The target is a polymerase nucleotidyl transferase domain-containing protein from the Rhizobium/Agrobacterium group.

Target sequence: MTTRLDRRQVIERLRDDAEAVRSCGATSLYVYGSVARDEAVTTSDIDLFIDYDPASRFNAFDLIGIKLMLEKHLETPVDITTRDGLHPQLKASIEASAVRVF

Starting nanobody, numbered sequentially along the chain: QVQLVESGGGPVEAGGSLRLSCAASGRTDSNHGMAWFRQAPGKEREFLSVLFWRVDVASIADSVKGRFTMSRDPAKITVYLQMNGLKPEDTAVYYCAAENGSSRFSVSNPEQYVDWGQGTQVTVSS

Folding the sequences together gives this model.
């Protein structure tokens, strides 16, 4: 049983769902936290944030749906928010270390 | 201004199955998700399931998990509730509801949903 969650594999799996995420109005998807640092283990959450088109009908209901879809496909807990939803005290450091999925 | 029409209700014996349908028409391009609720006499509406339309994933309430499943017809704006192992306590009016851009975040709260169908009666006899 492996104890690490490979960053490259996580990003590849996230890209498989990119069309569905984009269809909600997302324009970018980023991974941060332990996965972005390539330090994740199989019990780690996958931390994500998106940008979205403000002219789209994207809303928080869509964000819940994206979270649930990704958790089903990745079989791992996912925390997802928007860029503006990042904790203000951590936002700059998260943005500096985040890895862009699409 | 989405019109929702439920169908497939009726009498059924305990242990039996039913499949409810909900067809949406009108302004459906803003459909973020559709949900099933039920209301037994003298009770508040109970959340059963929601389907997040754009990503095609469903969440089912714990009280019916394992017996009920929700799905959609990808060719139409139609959702289904498959109900198995029905019990007399499942007797209720079943409602379809549609989410349409609300800023609220409680998928189990009826106030999340702006459009509602007329309901379809399910009566489970022992």
């Amino acid at each position: 049983m492996t104890t690490r969650l490979d960053r490259r594999q996580v990003i590849e799996r996230l890209r498989d769902d990119a069309e569905a995420v984009r269809s909600c109005g997302a324009t970018s998807l980023y991974v941060y936290g332990s996965v972005a640092r390539d330090e994740a283990v199989t019990t780690s959450d996958i931390d994500l944030f998106i940008d979205y088109d403000p002219a789209s009908r994207f809303n928080a209901f869509d964000l819940i749906g994206i979270k649930l879809m990704l958790e089903k496909h990745l079989e791992t807990p996912v925390d997802i928010t928007t860029r503006d939803g990042l904790h203000p005290q951590l936002k700059a450091s998260i943005e500096a270390s985040a890895v862009r999925v699409f | 201004q989405v019109q929702l029409v439920e169908s497939g209700g009726g009498p059924v014996e305990a242990g039996g199955s039913l499949r409810l349908s909900c067809a949406a028409s009108g302004r459906t391009d803003s459909n973020h998700g559709m949900a099933w609720f039920r209301q037994a006499p003298g009770k508040e509406r109970e959340f059963l399931s929601v389907l997040f339309w754009r990503v095609d994933v469903a969440s089912i309430a714990d009280s019916v998990k394992g017996r009920f499943t929700m799905s959609r017809d990808p060719a139409k704006i139609t959702v289904y509730l498959q109900m198995n192992g029905l019990k007399p306590e499942d007797t209720a009016v079943y409602y379809c509801a549609a989410e349409n851009g609300s800023s609220r975040f409680s998928v189990s709260n009826p106030e999340q949903y702006v459009d509602w169908g007329q309901g379809t009666q399910v009566t489970v006899s022992s």

All structures and binding changes here are computational predictions, not measurements.

## Step 1: R54 and V57

R54->N + V57->S seems to diminish predicted affinity sharply. In the parent, for now the starting nanobody, R54 forms a salt bridge with target D62 and hydrogen-bonds to the backbone of target C24, while V57 rests against target G65, L68 and M69. The variant cannot be placed reliably. Losing a charge and a hydrophobic contact could each matter.

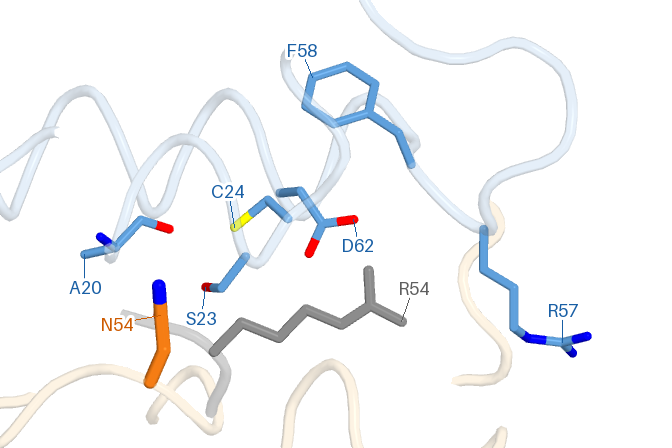
R54->N overlaid on the parent's pose near target C24, R57 and D62, with the old side chain gray, the new one orange and target residues blue. These views use one predicted model apiece and draw its polar contacts as dashes; the description keeps to bonds found in a majority of the models.

## Step 2: R54 and V107

The R54->Q + V107->T variant's predicted affinity decreases. Glutamine also gives up the salt bridge to target D62, and threonine puts a hydroxyl where V107 meets target F61. Either may be responsible, since there is no dependable pose to inspect.

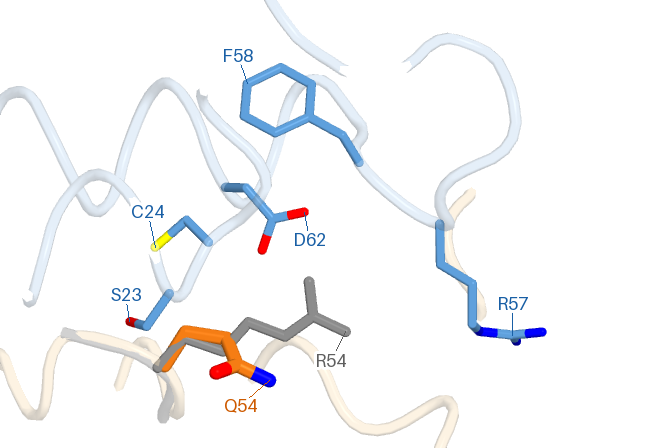
R54->Q beside target C24, R57 and D62.

## Step 3: V50 and F52

Modelled binding by the V50->F + F52->M variant trails the parent's badly, and its position is uncertain. Both original residues touch target F61, and F52 also covers target I64, G65 and L68. Moving the ring probably crowds one spot while uncovering another.

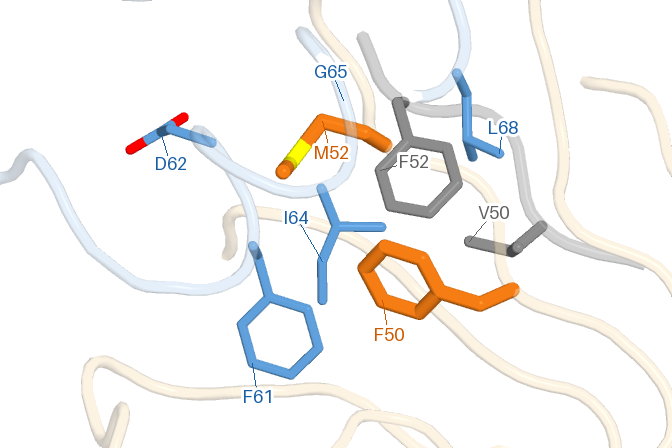
V50->F + F52->M with target F61, I64, G65 and L68.

## Step 4: S30

In this model, S30->D appears to leave the binder no better or worse at binding. Aspartate keeps serine's contact with target R57 and adds a salt bridge, but binder R54 loses its hydrogen bond to target C24. The two effects may cancel, and the parent stays.

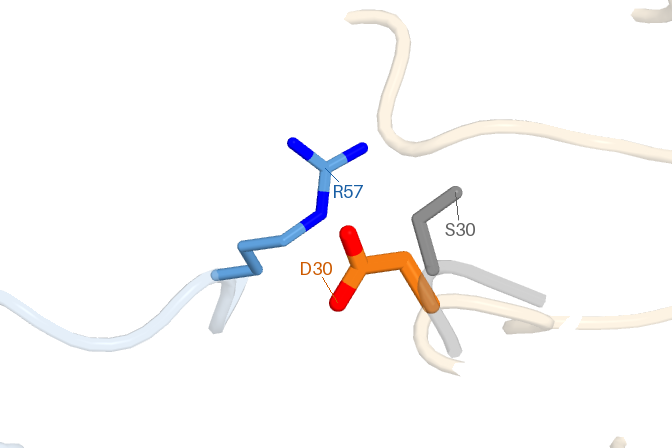
S30->D next to target R57.

## Step 5: H32 and G101

In silico, H32->L + G101->T should lower affinity greatly. Binder H32 hydrogen-bonds to target D62 and the backbone of target R57, whereas G101 only grazes target N59. No clear pose emerges. Leucine's inability to make those bonds is a likely cause, though losing glycine could also distort CDR3.

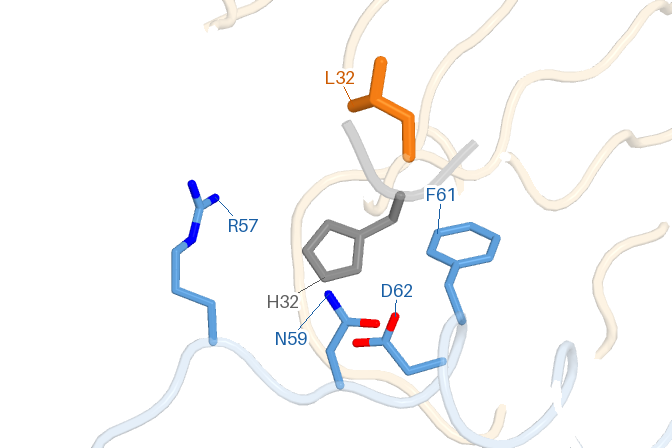
H32->L among target R57, N59, F61 and D62.

## Step 6: V57

For V57->P, the affinity prediction is a steep decline from the parent, with no trustworthy pose. This single substitution shows that binder position 57 is sensitive. Proline removes a backbone NH and may bend CDR2 away from target G65, L68 and M69, where valine sits.

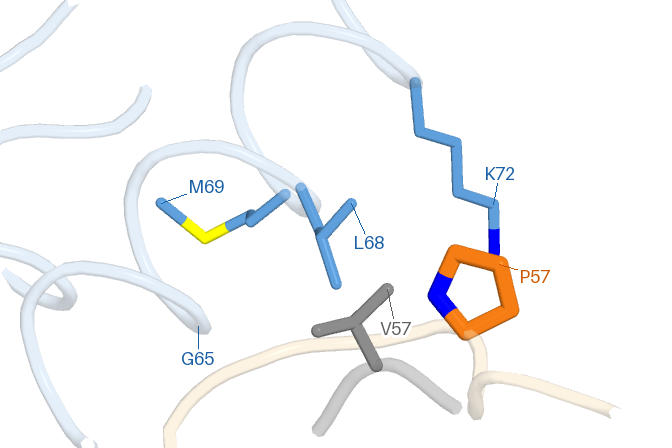
V57->P overlaid on the parent's pose near target G65, L68, M69 and K72.

## Step 7: V107

V107->P seems to enhance predicted affinity, and the variant becomes the parent. Proline keeps valine's contact with target F61 and also reaches I64. Binder G101 gains a backbone hydrogen bond to target N59, and S103 now touches target A60 and bonds to the F61 backbone, although V55 loses target I66. Here proline plausibly holds CDR3 in a shape that fits the helix.

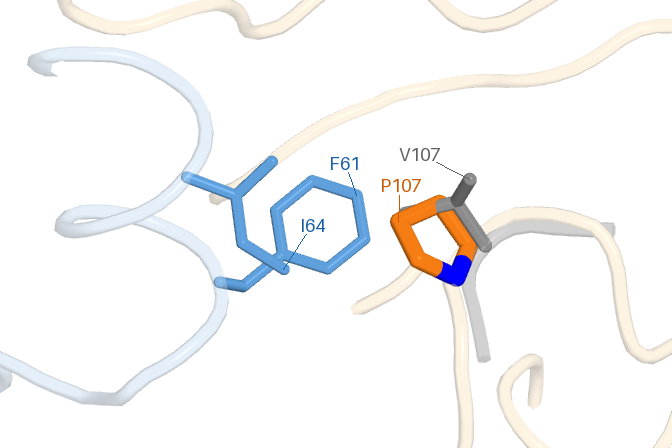
V107->P with target F61 and I64.

## Step 8: F52 and P107

The F52->L + P107->V variant's computed affinity falls a long way, and its pose is unresolved. Restoring valine undoes the previous gain, but the size of the drop suggests that leucine costs something too, perhaps because it cannot span target F61 to L68 as the ring does.

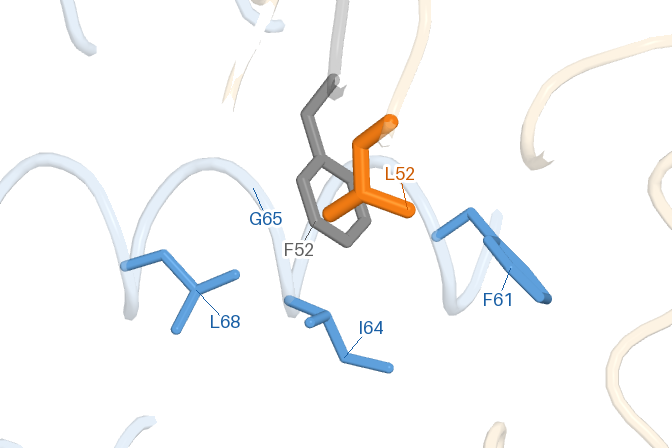
F52->L with target F61, I64, G65 and L68.

## Step 9: H32 and E99

Predicted binding by the H32->R + E99->A variant trails that of the parent. Arginine forms a salt bridge with target D62 but lies near the like-charged target R57. Unlike glutamate, A99 hardly reaches target F61. Binder F105 gains a contact with F61, while S30, V50 and G101 each lose an interaction, which may outweigh the gains.

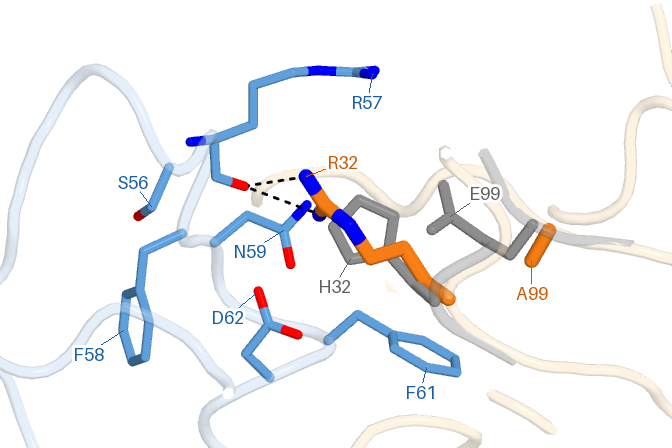
H32->R + E99->A near target R57, N59, F61 and D62.

## Step 10: S103 and Y113

In this model, S103->A + Y113->P appears to leave the binder much worse at binding, with no settled pose. Alanine lacks the hydroxyl that probably makes S103's bond to the target F61 backbone. Y113 only brushes F61, so any cost from proline more likely lies in loop geometry.

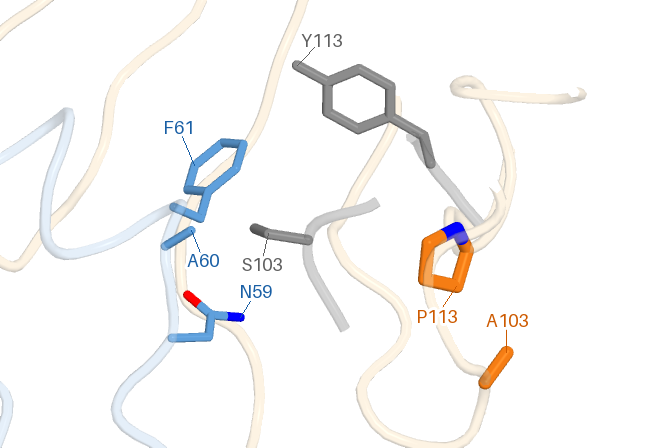
S103->A + Y113->P overlaid on the parent's pose near target N59, A60 and F61.

## Step 11: E99 and S102

In silico, E99->A + S102->D should raise affinity, and both substitutions carry forward. This time A99 keeps glutamate's contact with target F61, though binder V50 loses its own. S102 skims target N59, and D102 has no stable partner. Removing a carboxylate from beside an aromatic ring may help, but the contacts do not explain the gain.

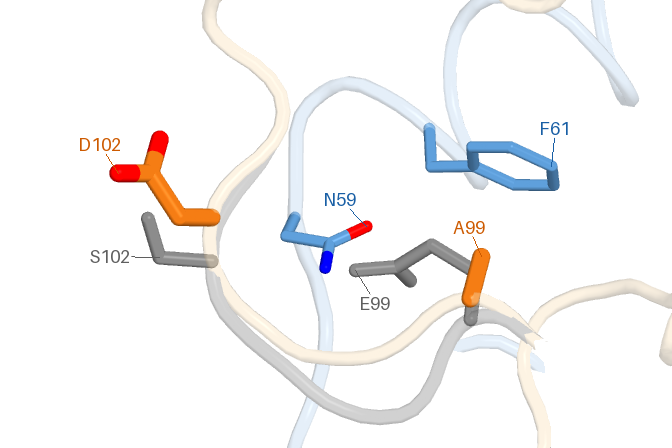
E99->A + S102->D with target N59 and F61.

## Step 12: S30 and F105

S30->D + F105->G seems to enhance modelled affinity, giving a new parent. D30 again pairs with target R57, now joined by binder D102. F105 has no steady contact in the outgoing parent, and glycine merely grazes target A60 and F61. The backbones of binder N100 and S103 gain hydrogen bonds to target N59, while H32 loses its bond to R57 and its contact with F61. Since S30->D alone is neutral in step 4, the gain may depend on D102 or on glycine letting CDR3 settle closer.

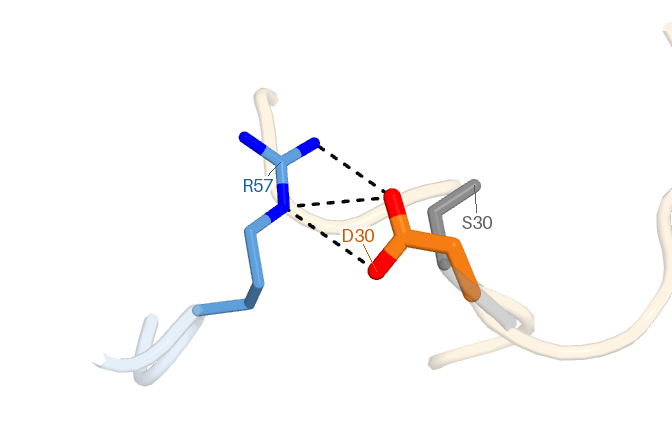
S30->D beside target R57.

## Step 13: N100 and P107

The N100->L + P107->M variant's expected affinity decreases substantially. Methionine still touches target F61 and I64, but the backbone bonds from binder positions 100 and 103 to target N59 disappear, as does D102's salt bridge. H32 recovers its earlier contacts, while R54 loses its bond to target C24. This looks like a shift in CDR3, which either substitution could cause.

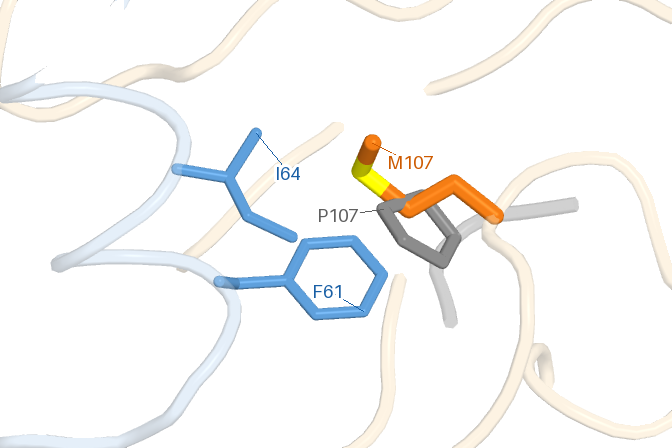
P107->M with target F61 and I64.

## Step 14: N100 and Y113

Computed binding by the N100->D + Y113->H variant falls far behind the parent's. Both positions keep their contacts, with target N59 and F61 respectively. Binder S103 loses its bond to N59 and R54 its packing against target D62, while H32 regains its bond to target R57. These modest changes do not fully explain so large a drop.

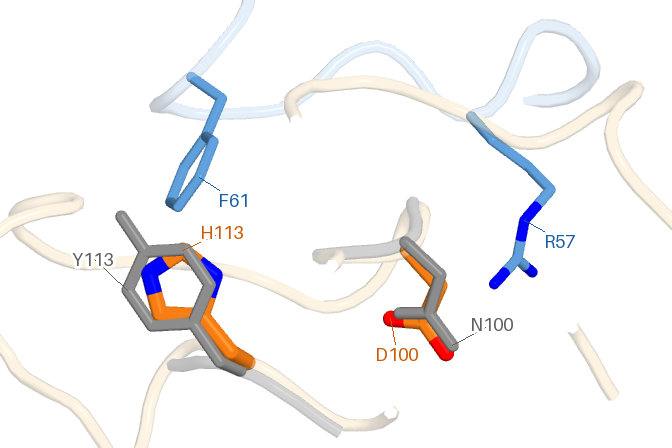
N100->D + Y113->H with target R57 and F61.

## Step 15: H32 and Q112

In this model, H32->R + Q112->A appears to leave the binder better at binding, and both are kept. Arginine gives up histidine's bond to target N59, but bonds to the backbones of target S56 and R57, lies against F61 and forms a salt bridge with D62. A112 touches F61 as glutamine does, and binder R54 loosens its hold on target C24 and D62. Unlike in step 9, binder D30 and D102 are now present and may offset the repulsion from R57, though the alanine could also supply the gain.

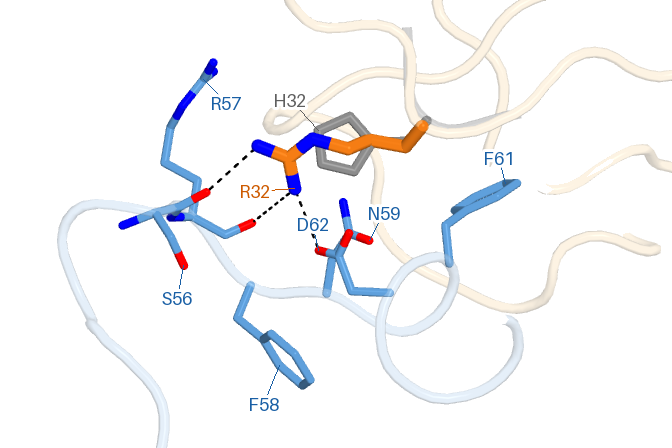
H32->R among target S56, R57, F61 and D62.

## Step 16: P107 and Y113

In silico, P107->Y + Y113->L should lower affinity severely. Both parent residues lie against target F61, and the variant finds no convincing pose. Tyrosine may be too bulky or leave the backbone too free at 107, and leucine removes an aromatic neighbour of F61.

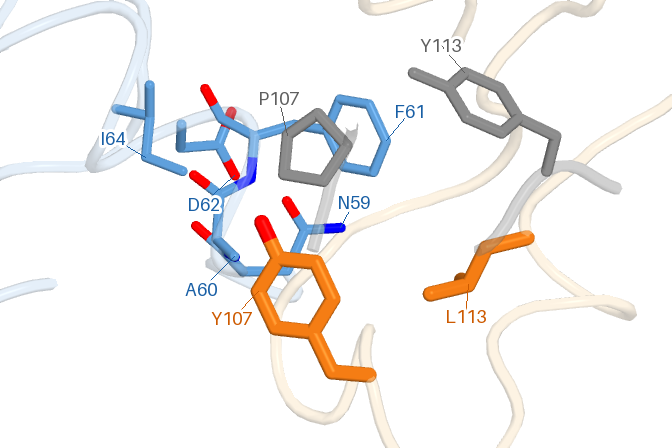
P107->Y + Y113->L overlaid on the parent's pose near target A60, F61 and I64.

## The resulting design

The best design comes from step 15 and is predicted to bind far better than the start. It carries S30->D + H32->R + E99->A + S102->D + F105->G + V107->P + Q112->A.

Final sequence: QVQLVESGGGPVEAGGSLRLSCAASGRTDDNRGMAWFRQAPGKEREFLSVLFWRVDVASIADSVKGRFTMSRDPAKITVYLQMNGLKPEDTAVYYCAAANGDSRGSPSNPEAYVDWGQGTQVTVSS

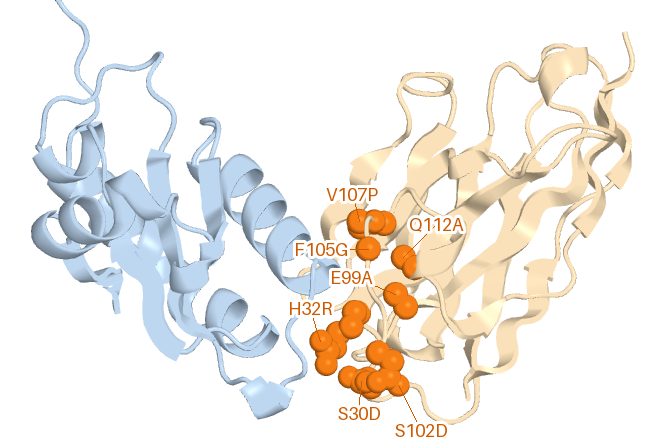
The whole final complex, with the target pale blue, the binder pale orange and side chains that differ from the start as orange spheres.

The predictions favor a binder that surrounds target F61 and covers the adjoining helix face at I64, G65, L68 and M69. On the binder, that means an aromatic F52, compact hydrophobic residues at 55 and 57, and proline at 107, with A99, A112 and Y113 completing the surface around the ring.

Along the polar edge, they favor complementary charges: binder acids at 30 and 102 for target R57, and arginine at 54 for target D62. Binder position 32 suits a hydrogen-bond donor, with arginine favored only in the design that also has those acids and A112. Target N59 is held by the backbone of binder N100 and S103, so CDR3 shape, including glycine at 105, probably matters as well.

The model disfavors proline at binder position 57. On the less direct evidence of paired substitutions, it also argues against removing the ring at 52, neutralizing 54, putting leucine at 32, or replacing N100, S103, P107 or Y113.